The target was the ribosomal processing cysteine protease Prp from Eubacteriales: MLTARFKLDRQDRVVSFHLDGHAGTAVKGENIICAAASAIAQTAIGSLQDIARIEPDYQAEDGLIRCQVLYNSEDRDQLIQAASLMGSVRIGCMQLEDSYGSQYITCIDER

The starting binder was a nanobody: QVQLQESGGGLVQAGGSLRLSCAASGNTFGIFRMGWYRQAPGKEREFVAAITLLGSTKYADSVKGRFTISRDNAKNTVYLQMNSLKPEDTAVYYCASDQERYWGQGTQVTVSS

Modelled complex:
């Protein structure tokens, strides 16, 4: 089972996300949800670097992907880009939960 | 689960050039920003240069205009072209990825006067 935790600020921007765990590894087909969540999260990290041009505080390894953005830039476009990219991870993971069920991926919002 | 291997170090006279390479192997998906760091004897490891997946670069002030970082994504390899070398560039040069989670073993660069 995969847990996706999202910390939201007062403006409903995703400040951090933490993907922890792994959908079971006993059957190859059951890992598709982990692969999808990993692709969503890591694409956002790379896009923060190349599109928003910020360096997030992140860690990506087997069983764990975490990422945090401080939203401290004076460039308003950069803040919007970062918030949108971080927010897309939450949307993607919620779609996975809605489509496949909470026994595979559970999304948790925290303030 | 990612291995980084540096090469291209050596002894060079001041004003000379070297090109360092860093080949990444293993599970390279999700390796976006890569960089070079260096550590001179008796000093702390310092940032030299970094490059994103799509080629955006960043340099330490001490190397701007002299060093060029580049990458070949098809080969999972990052390069550091070092020109106009100075004795103060003498250090062990390290390749790093993923917020400095993966490091190579380093390659020695020695610049003699």
């Amino acid at each position: 089972m995969l847990t996706a935790r999202f910390k939201l600020d007062r403006q409903d921007r995703v400040v951090s996300f933490h993907l922890d765990g792994h959908a079971g590894t006993a059957v190859k087909g059951e890992n598709i949800i982990c692969a999808a969540a990993s692709a969503i999260a890591q694409t956002a990290i790379g896009s923060l670097q190349d599109i928003a041009r910020i360096e997030p505080d992140y860690q990506a390894e087997d069983g764990l992907i975490r990422c945090q953005v401080l939203y401290n830039s004076e460039d308003r476009d950069q803040l919007i880009q970062a918030a949108s990219l971080m927010g897309s991870v939450r949307i993607g993971c919620m779609q996975l939960e809605d489509s496949y069920g909470s026994q595979y991926i559970t999304c948790i919002d925290e303030r | 689960q990612v291995q980084l291997q540096e090469s291209g170090g050596g002894l060079v006279q001041a004003g000379g050039s070297l090109r360092l390479s860093c080949a990444a192997s293993g599970n390279t998906f999700g390796i976006f920003r890569m960089g070079w760091y260096r550590q001179a004897p008796g000093k702390e490891r310092e940032f030299v240069a970094a490059i994103t997946l799509l080629g955006s670069t960043k340099y330490a002030d001490s190397v701007k205009g002299r060093f060029t970082i580049s990458r070949d994504n098809a080969k999972n390899t990052v390069y550091l072209q070092m020109n106009s070398l100075k004795p103060e560039d003498t250090a062990v040069y390290y390749c790093a990825s993923d917020q400095e989670r993966y490091w190579g073993q380093g390659t020695q660069v020695t610049v003699s006067s």

Residues are numbered sequentially along each chain, without an antibody numbering scheme. Every structure and binding outcome here was computed rather than measured.

The site joined a target helix carrying Gln42, Gly46, Gln49 and Asp50 to an acidic loop and strand running from Glu55 to Glu61. The nanobody's CDR1 loop lay against the helix and reached Glu55, CDR2 gathered around Asp50, and CDR3 followed the strand. Each step mutated the current lead, meaning the best design up to that point.

## Step 1: Leu54 and Tyr102

The first step changed the binder's Leu54 to Ala and Tyr102 to Phe. Leu54, in CDR2, packed against the target's Asp50 and hydrogen-bonded to it through its backbone, while Tyr102, in CDR3, grazed Ala60 and Glu61. Against the starting design, the pair likely lost on binding. No reliable pose emerged, and the cost could have come from the smaller side chain, the missing hydroxyl or both.

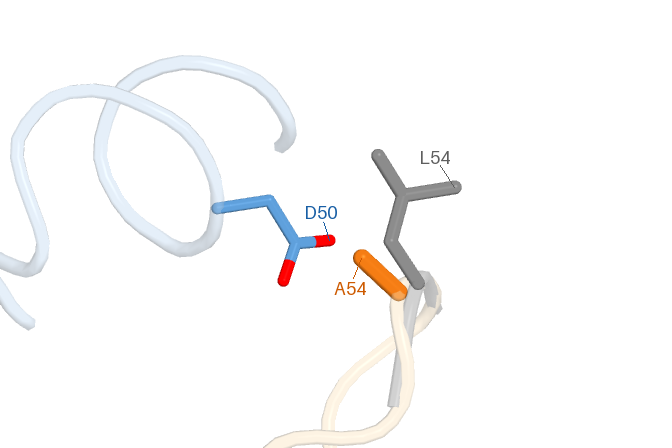
Leu54 to Ala beside the target's Asp50, with the old side chain gray, the new one orange and target residues blue. Only one of the repeated predictions is pictured each time, with dashes for its possible hydrogen bonds; the discussion ignores those that don't recur across predictions.

## Step 2: Arg101

Arg101 to Ile replaced a CDR3 residue that packed on the target's Gln59 and Glu61, hydrogen-bonded to the Ala60 backbone and formed a salt bridge with Glu61. By the model's reckoning, this was a weaker binder than the current lead, with no dependable placement. Isoleucine offers neither a charge nor a side-chain hydrogen bond, which probably suited this acidic strand poorly.

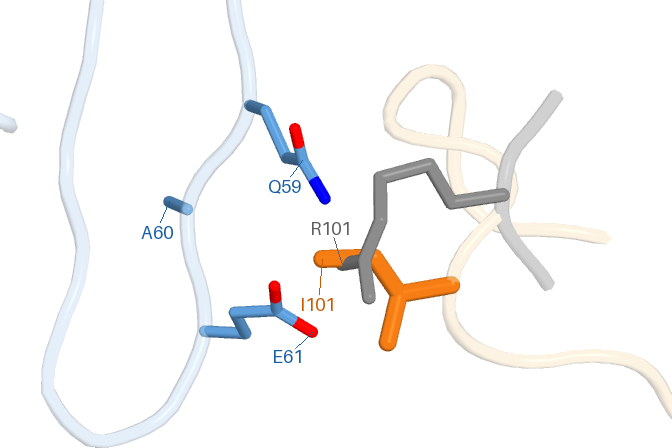
Arg101 to Ile near the target's Gln59, Ala60 and Glu61.

## Step 3: Asp98

Asp98, a CDR3 residue that only brushed the target's Tyr58, was changed to Trp. With tryptophan in place, the target was predicted to be engaged less well. The complex could not be modelled confidently, perhaps because the large, rigid ring did not fit beside the strand.

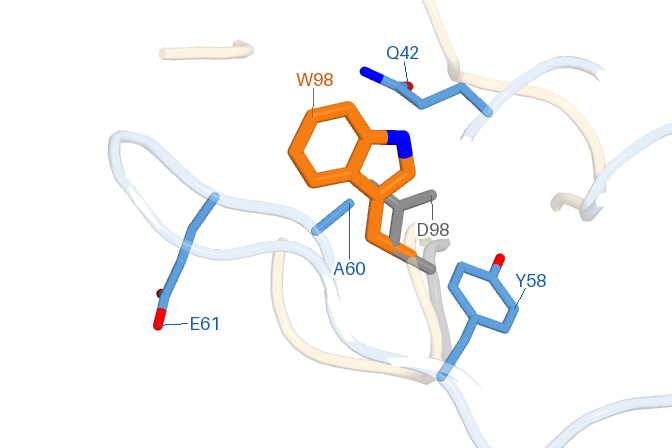
Asp98 to Trp with the target's Gln42, Tyr58, Ala60 and Glu61.

## Step 4: Phe32

Phe32 to Asp altered a CDR1 residue that rested on Gln42 and Gly46 of the target helix. Compared with the current lead, the variant came out as the weaker predicted binder and had no settled pose. Glycine leaves an open patch on a helix that a flat ring can cover, whereas a short, charged aspartate would likely cover little and be costly to bury.

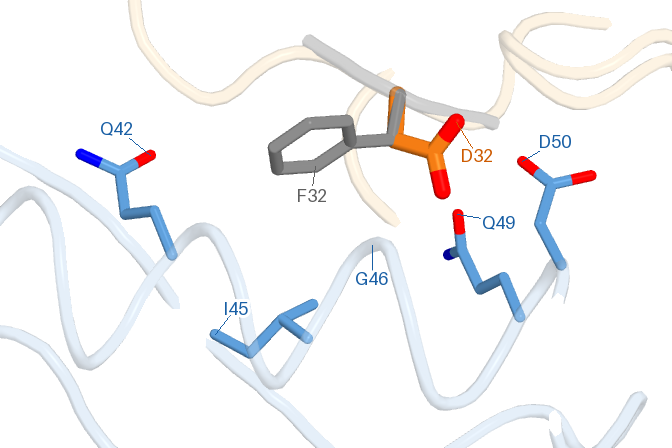
Phe32 to Asp, laid onto the earlier design's pose, with the target's Gln42, Ile45, Gly46, Gln49 and Asp50.

## Step 5: Ser56

Ser56 in CDR2, in faint contact with the target's Asp50 and Arg53, became Asn. This mutation boosted predicted binding, and the variant became the current lead.

Asn56 hydrogen-bonded to Asp50 and Arg53 and packed on the latter, so its extra reach probably helped. Elsewhere, the binder's Phe32 picked up the target's Ile45. The binder's Arg101 let go of Ala60 and Glu61, bonded to the Tyr58 backbone and moved near the target's like-charged Arg66.

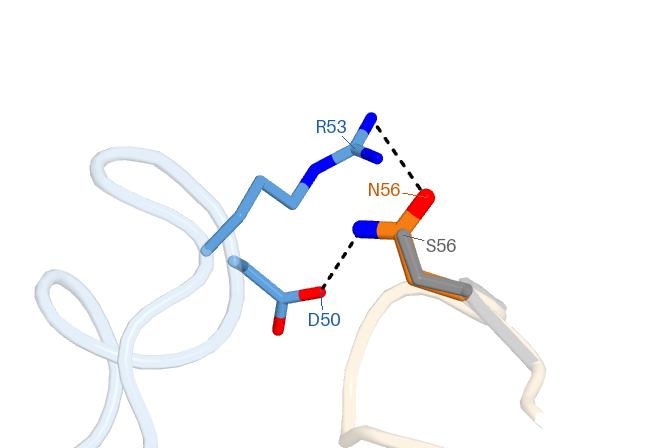
Ser56 to Asn beside the target's Asp50 and Arg53.

## Step 6: Asn56

Next, Asn56 to Ile swapped the amide bonded to the target's Asp50 and Arg53 for a hydrocarbon. Against the current lead, it likely tied on binding, and Asn stayed.

Ile56 packed on the same residues without hydrogen bonds. The binder's Arg33 gained packing on Glu55, while its Arg101 lost the bond to Tyr58. The tie suggested that filling the space at position 56 could serve about as well as polar bonding.

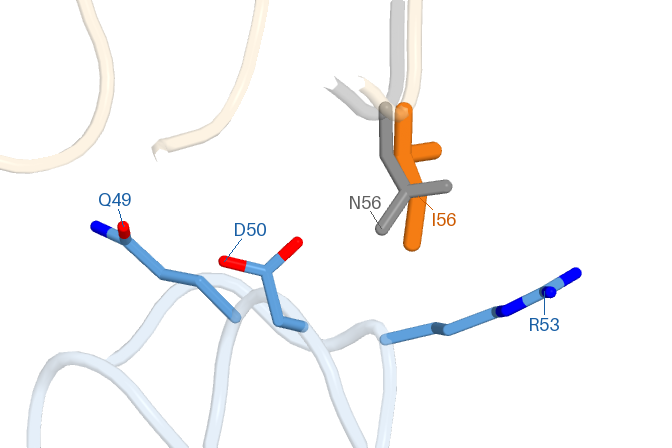
Asn56 to Ile with the target's Gln49, Asp50 and Arg53.

## Step 7: Arg101

Arg101 to Asp reversed the charge of a binder residue that now bonded to the target's Tyr58 backbone, packed on Gln59 and sat near Arg66. The model rated the variant a weaker binder and found no convincing pose. An acid might have paired with Arg66, but the strand also carries Asp57 and Glu61. As with isoleucine, losing arginine's reach and hydrogen-bond donors probably hurt.

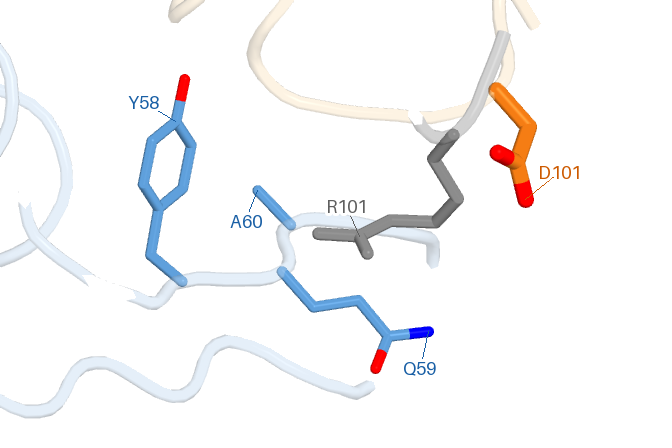
Arg101 to Asp near the target's Tyr58, Gln59 and Ala60.

## Step 8: Gly30 and Asp98

This step combined Gly30 to Ala in CDR1 with Asp98 to Gln in CDR3. Gly30 had a backbone hydrogen bond to the target's Gln42, and Asp98 lightly touched Tyr58 and Ala60. With both mutations in place, the target was predicted to be engaged far better, and both were carried forward.

Ala30 only skimmed Gln42 and Ala60, but Gln98 packed on Tyr58 and hydrogen-bonded to the Ala60 backbone. The binder's Tyr102 also gained a bond to Glu61. A slender, neutral amide plausibly suited this acidic strand, although neither mutation was tested alone, so the credit belonged to the pair.

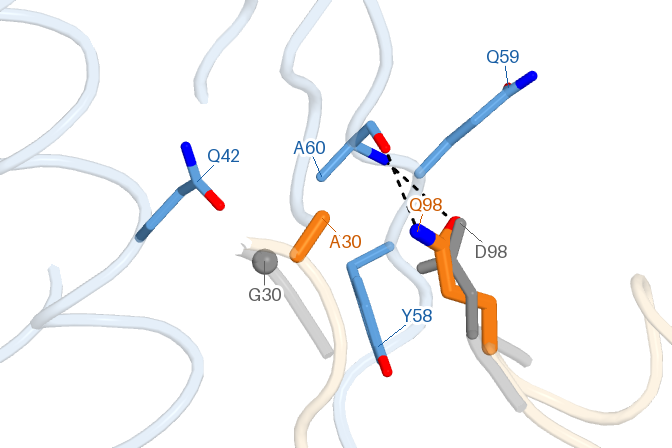
Asp98 to Gln and Gly30 to Ala with the target's Gln42, Tyr58, Gln59 and Ala60.

## Step 9: Leu54

Leu54, still packed and backbone-bonded against the target's Asp50, was changed to Phe. Of the variant and the current lead, the variant was the weaker predicted binder. Phe54 kept the same contacts, so they did not explain the drop.

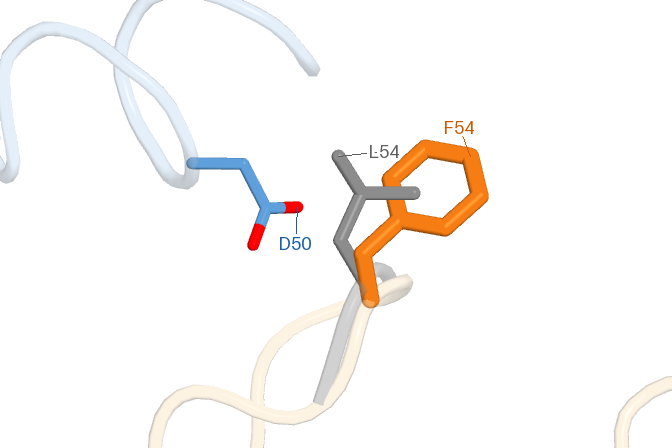
Leu54 to Phe beside the target's Asp50.

## Step 10: Phe29

Phe29 to Asp replaced a CDR1 ring that leaned on the target's Gln42. The mutation sharply reduced predicted binding and left no trustworthy pose. That was a heavy price for a modest contact, so the ring may also have supported the shape of CDR1, or the added charge may have been unwelcome near an acidic site.

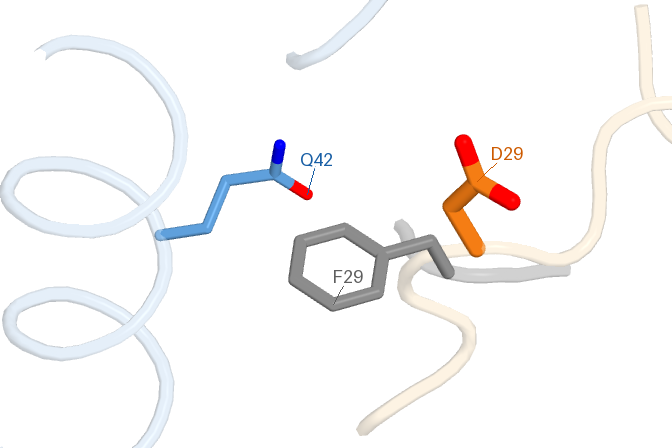
Phe29 to Asp, laid onto the earlier design's pose, beside the target's Gln42.

## Step 11: Gln99

Gln99 to Asn shortened a CDR3 side chain that bonded to the target's Pro56 backbone and packed on Asp57 and Tyr58. The variant likely won on binding, and it took over as the current lead.

Asn99 kept the Pro56 bond and Tyr58 packing, dropped the Asp57 contact, and added hydrogen bonds to Glu55 and the Tyr58 backbone. The shorter side chain apparently placed its amide better against the target's main chain.

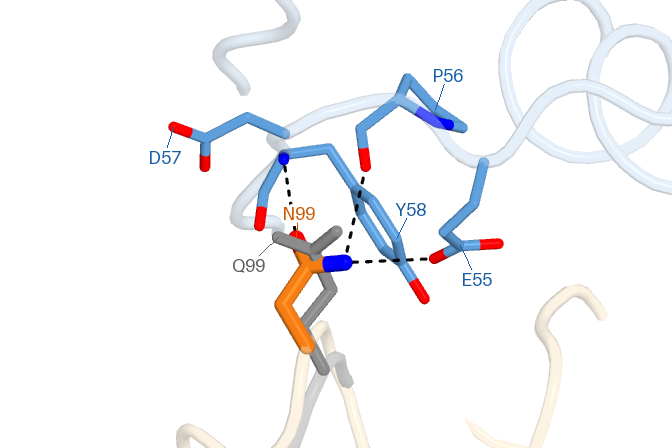
Gln99 to Asn with the target's Glu55, Pro56, Asp57 and Tyr58.

## Step 12: Phe32

Phe32, by now packed against the target's Gln42, Ile45 and Tyr58, became Asn. In the model, this made a weaker binder than the current lead. Asn32 barely reached those residues or the nearby Gly46 and Gln49. Since neutral asparagine fell short as aspartate had, the likely need was for a large hydrophobic surface between helix and strand.

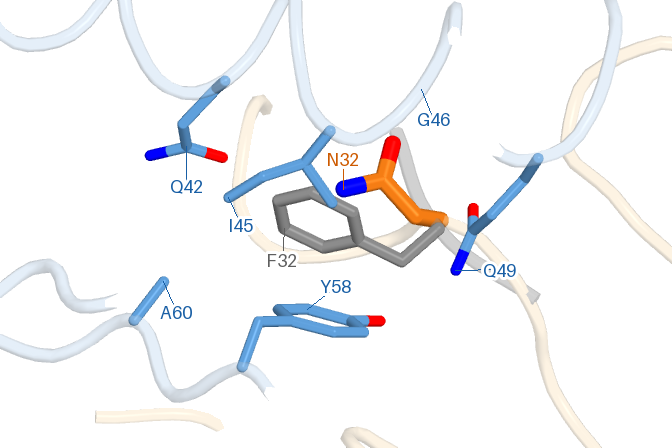
Phe32 to Asn with the target's Gln42, Ile45, Gly46, Gln49, Tyr58 and Ala60.

## Step 13: Ile31

Ile31 to Met changed a CDR1 residue that just grazed the target's Gln42. With methionine there, the target was predicted to be engaged about as well as before, and the lead kept Ile. Met31 made no consistent target contact, suggesting that this position contributed little directly.

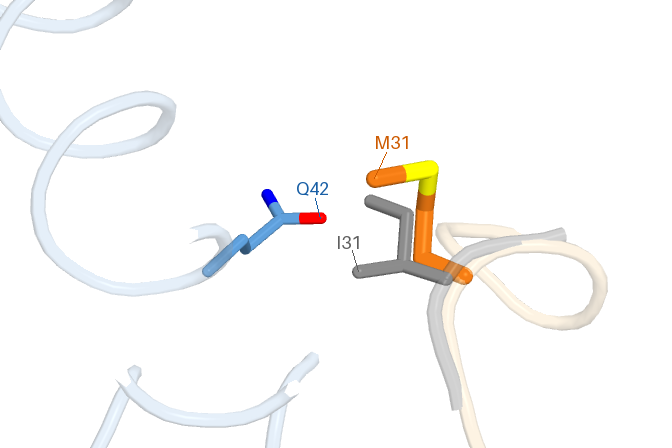
Ile31 to Met near the target's Gln42.

## Step 14: Asn27 and Thr52

Asn27 to Leu in CDR1 came together with Thr52 to Val in CDR2. Asn27 hydrogen-bonded to the target's Asp62, while Thr52 both bonded to and packed on Asp50. Toward the target, the double mutant was the weaker predicted binder.

Leu27 merely brushed Ala60. Val52 kept the packing but had no hydroxyl to offer Asp50, and the binder's Asn56 lost its Asp50 bond too. Removing donors from these acids probably hurt, though the two mutations could not be judged separately.

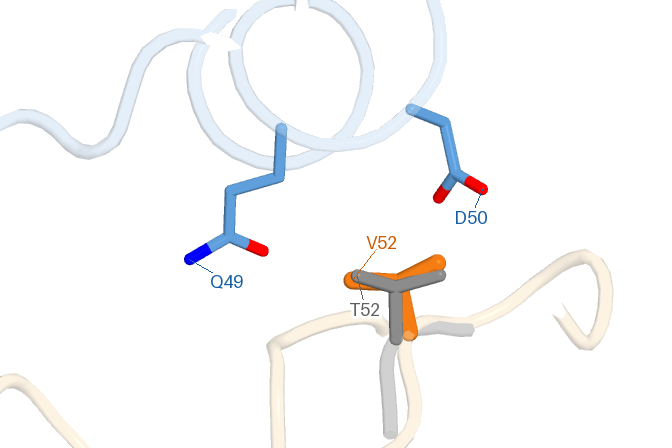
Thr52 to Val beside the target's Gln49 and Asp50.

## Step 15: Asn99

Asn99 to His put a ring in place of the amide that bonded to the target's Glu55 and the backbones of Pro56 and Tyr58. This lowered predicted binding.

His99 kept the Glu55 and Pro56 bonds and packed more broadly, across Pro56, Asp57 and Tyr58, but lost the Tyr58 backbone bond. Glutamine had lacked that bond as well, which pointed to it as a likely source of asparagine's advantage.

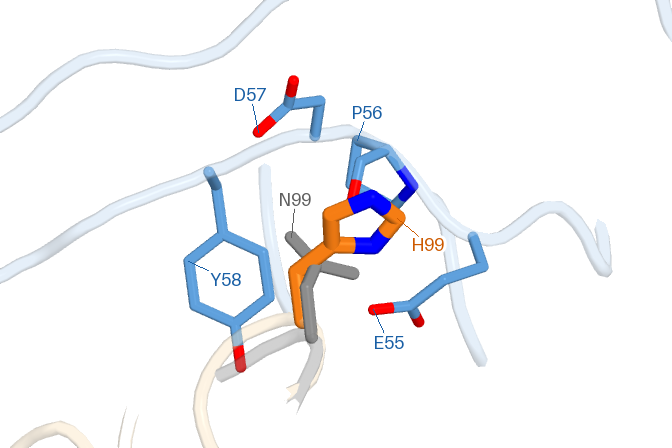
Asn99 to His with the target's Glu55, Pro56, Asp57 and Tyr58.

## Step 16: Gln98 and Arg101

Gln98 to Met and Arg101 to Asn both altered CDR3. Gln98 packed on the target's Tyr58 and Ala60 and bonded to the Ala60 backbone. Arg101, still near Arg66, had added a salt bridge with Asp57 to its hold on Tyr58 and Gln59.

Against the current lead, the pair likely lost by a wide margin, and no credible pose remained. Methionine cannot replace an amide's hydrogen bonding, and asparagine lacks arginine's length and charge, so either or both could have loosened the grip on the strand.

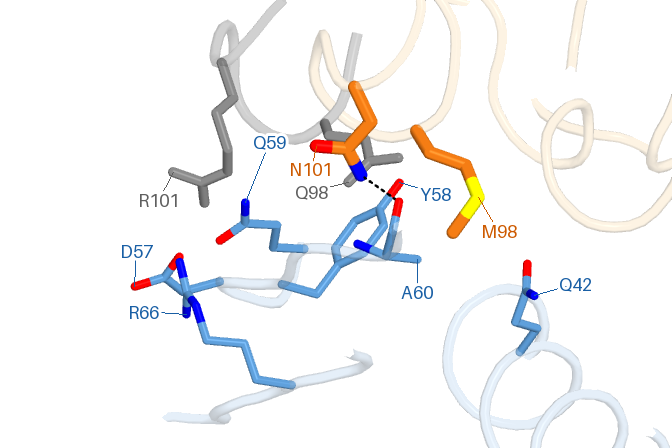
Gln98 to Met and Arg101 to Asn with the target's Gln42, Asp57, Tyr58, Gln59, Ala60 and Arg66.

## Step 17: Leu54

Leu54 to Lys placed a positive charge on the residue that packed against the target's Asp50 and bonded to it through the backbone. The computed result was a weaker binder.

Lys54 kept those contacts but formed no salt bridge, and the binder's Gln1 gained a bond to Glu61. As with phenylalanine, the contacts gave no clear reason for the loss, though leucine's shape may simply have fitted better.

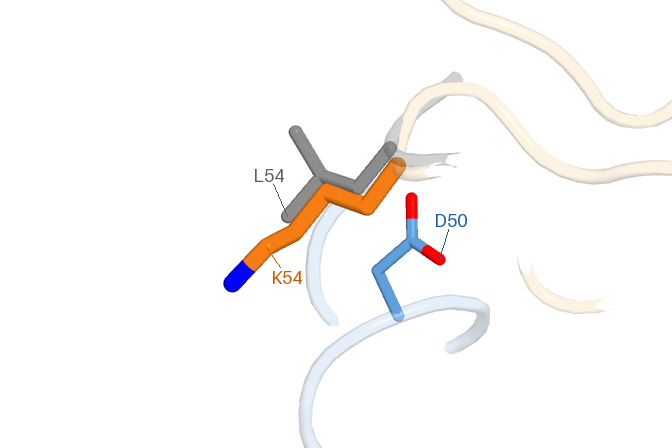
Leu54 to Lys beside the target's Asp50.

## Step 18: Arg33

Arg33 to Ile changed a CDR1 residue that packed on the target's Glu55, formed a salt bridge with it, and bonded through its backbone to Gln49. With isoleucine in place, the target was predicted to be engaged far less well, and the binder's placement became uncertain. Losing the salt bridge was the likeliest cause, since a backbone bond could in principle survive the swap.

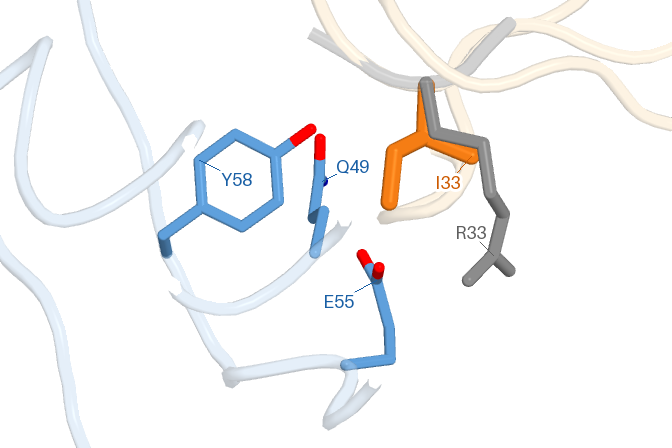
Arg33 to Ile, laid onto the earlier design's pose, with the target's Gln49, Glu55 and Tyr58.

## The final design

The best design came from step 11 and carried Gly30 to Ala, Ser56 to Asn, Asp98 to Gln and Gln99 to Asn: QVQLQESGGGLVQAGGSLRLSCAASGNTFAIFRMGWYRQAPGKEREFVAAITLLGNTKYADSVKGRFTISRDNAKNTVYLQMNSLKPEDTAVYYCASQNERYWGQGTQVTVSS

It was predicted to bind far better than the starting nanobody, with moderate confidence in the modelled interface.

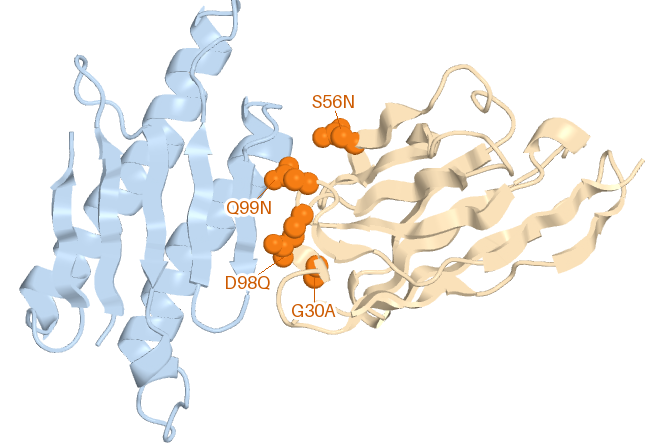
The whole final complex, with the target pale blue, the binder pale orange and side chains that differ from the start as orange spheres.

## What this target wants

Along the target's acidic loop and strand, the predictions favored hydrogen-bond donors of the right length. The binder's Arg33 paired with Glu55, and its Arg101 with Asp57. Asn99 and Gln98, the latter introduced alongside Ala30, reached the target's backbone at Pro56, Tyr58 and Ala60. The binder's Tyr102 and Asn27 added bonds to Glu61 and Asp62.

At the helix, the predictions favored keeping the binder's Phe29 and Phe32, with Phe32 covering the target's Gln42, Ile45 and Tyr58. Around the target's Asp50, they favored the CDR2 arrangement of Thr52, backbone bonds from Leu53 and Leu54, and leucine's side chain at 54. Binder position 56 accepted Asn or Ile, and position 31 accepted Ile or Met.

The predictions argued against replacing either arginine, trading either phenylalanine for a small polar or acidic residue, putting Phe or Lys at 54, and putting Trp at 98 or His at 99. In CDR3, a neutral amide placed to meet the target's backbone appeared to be worth more than added bulk.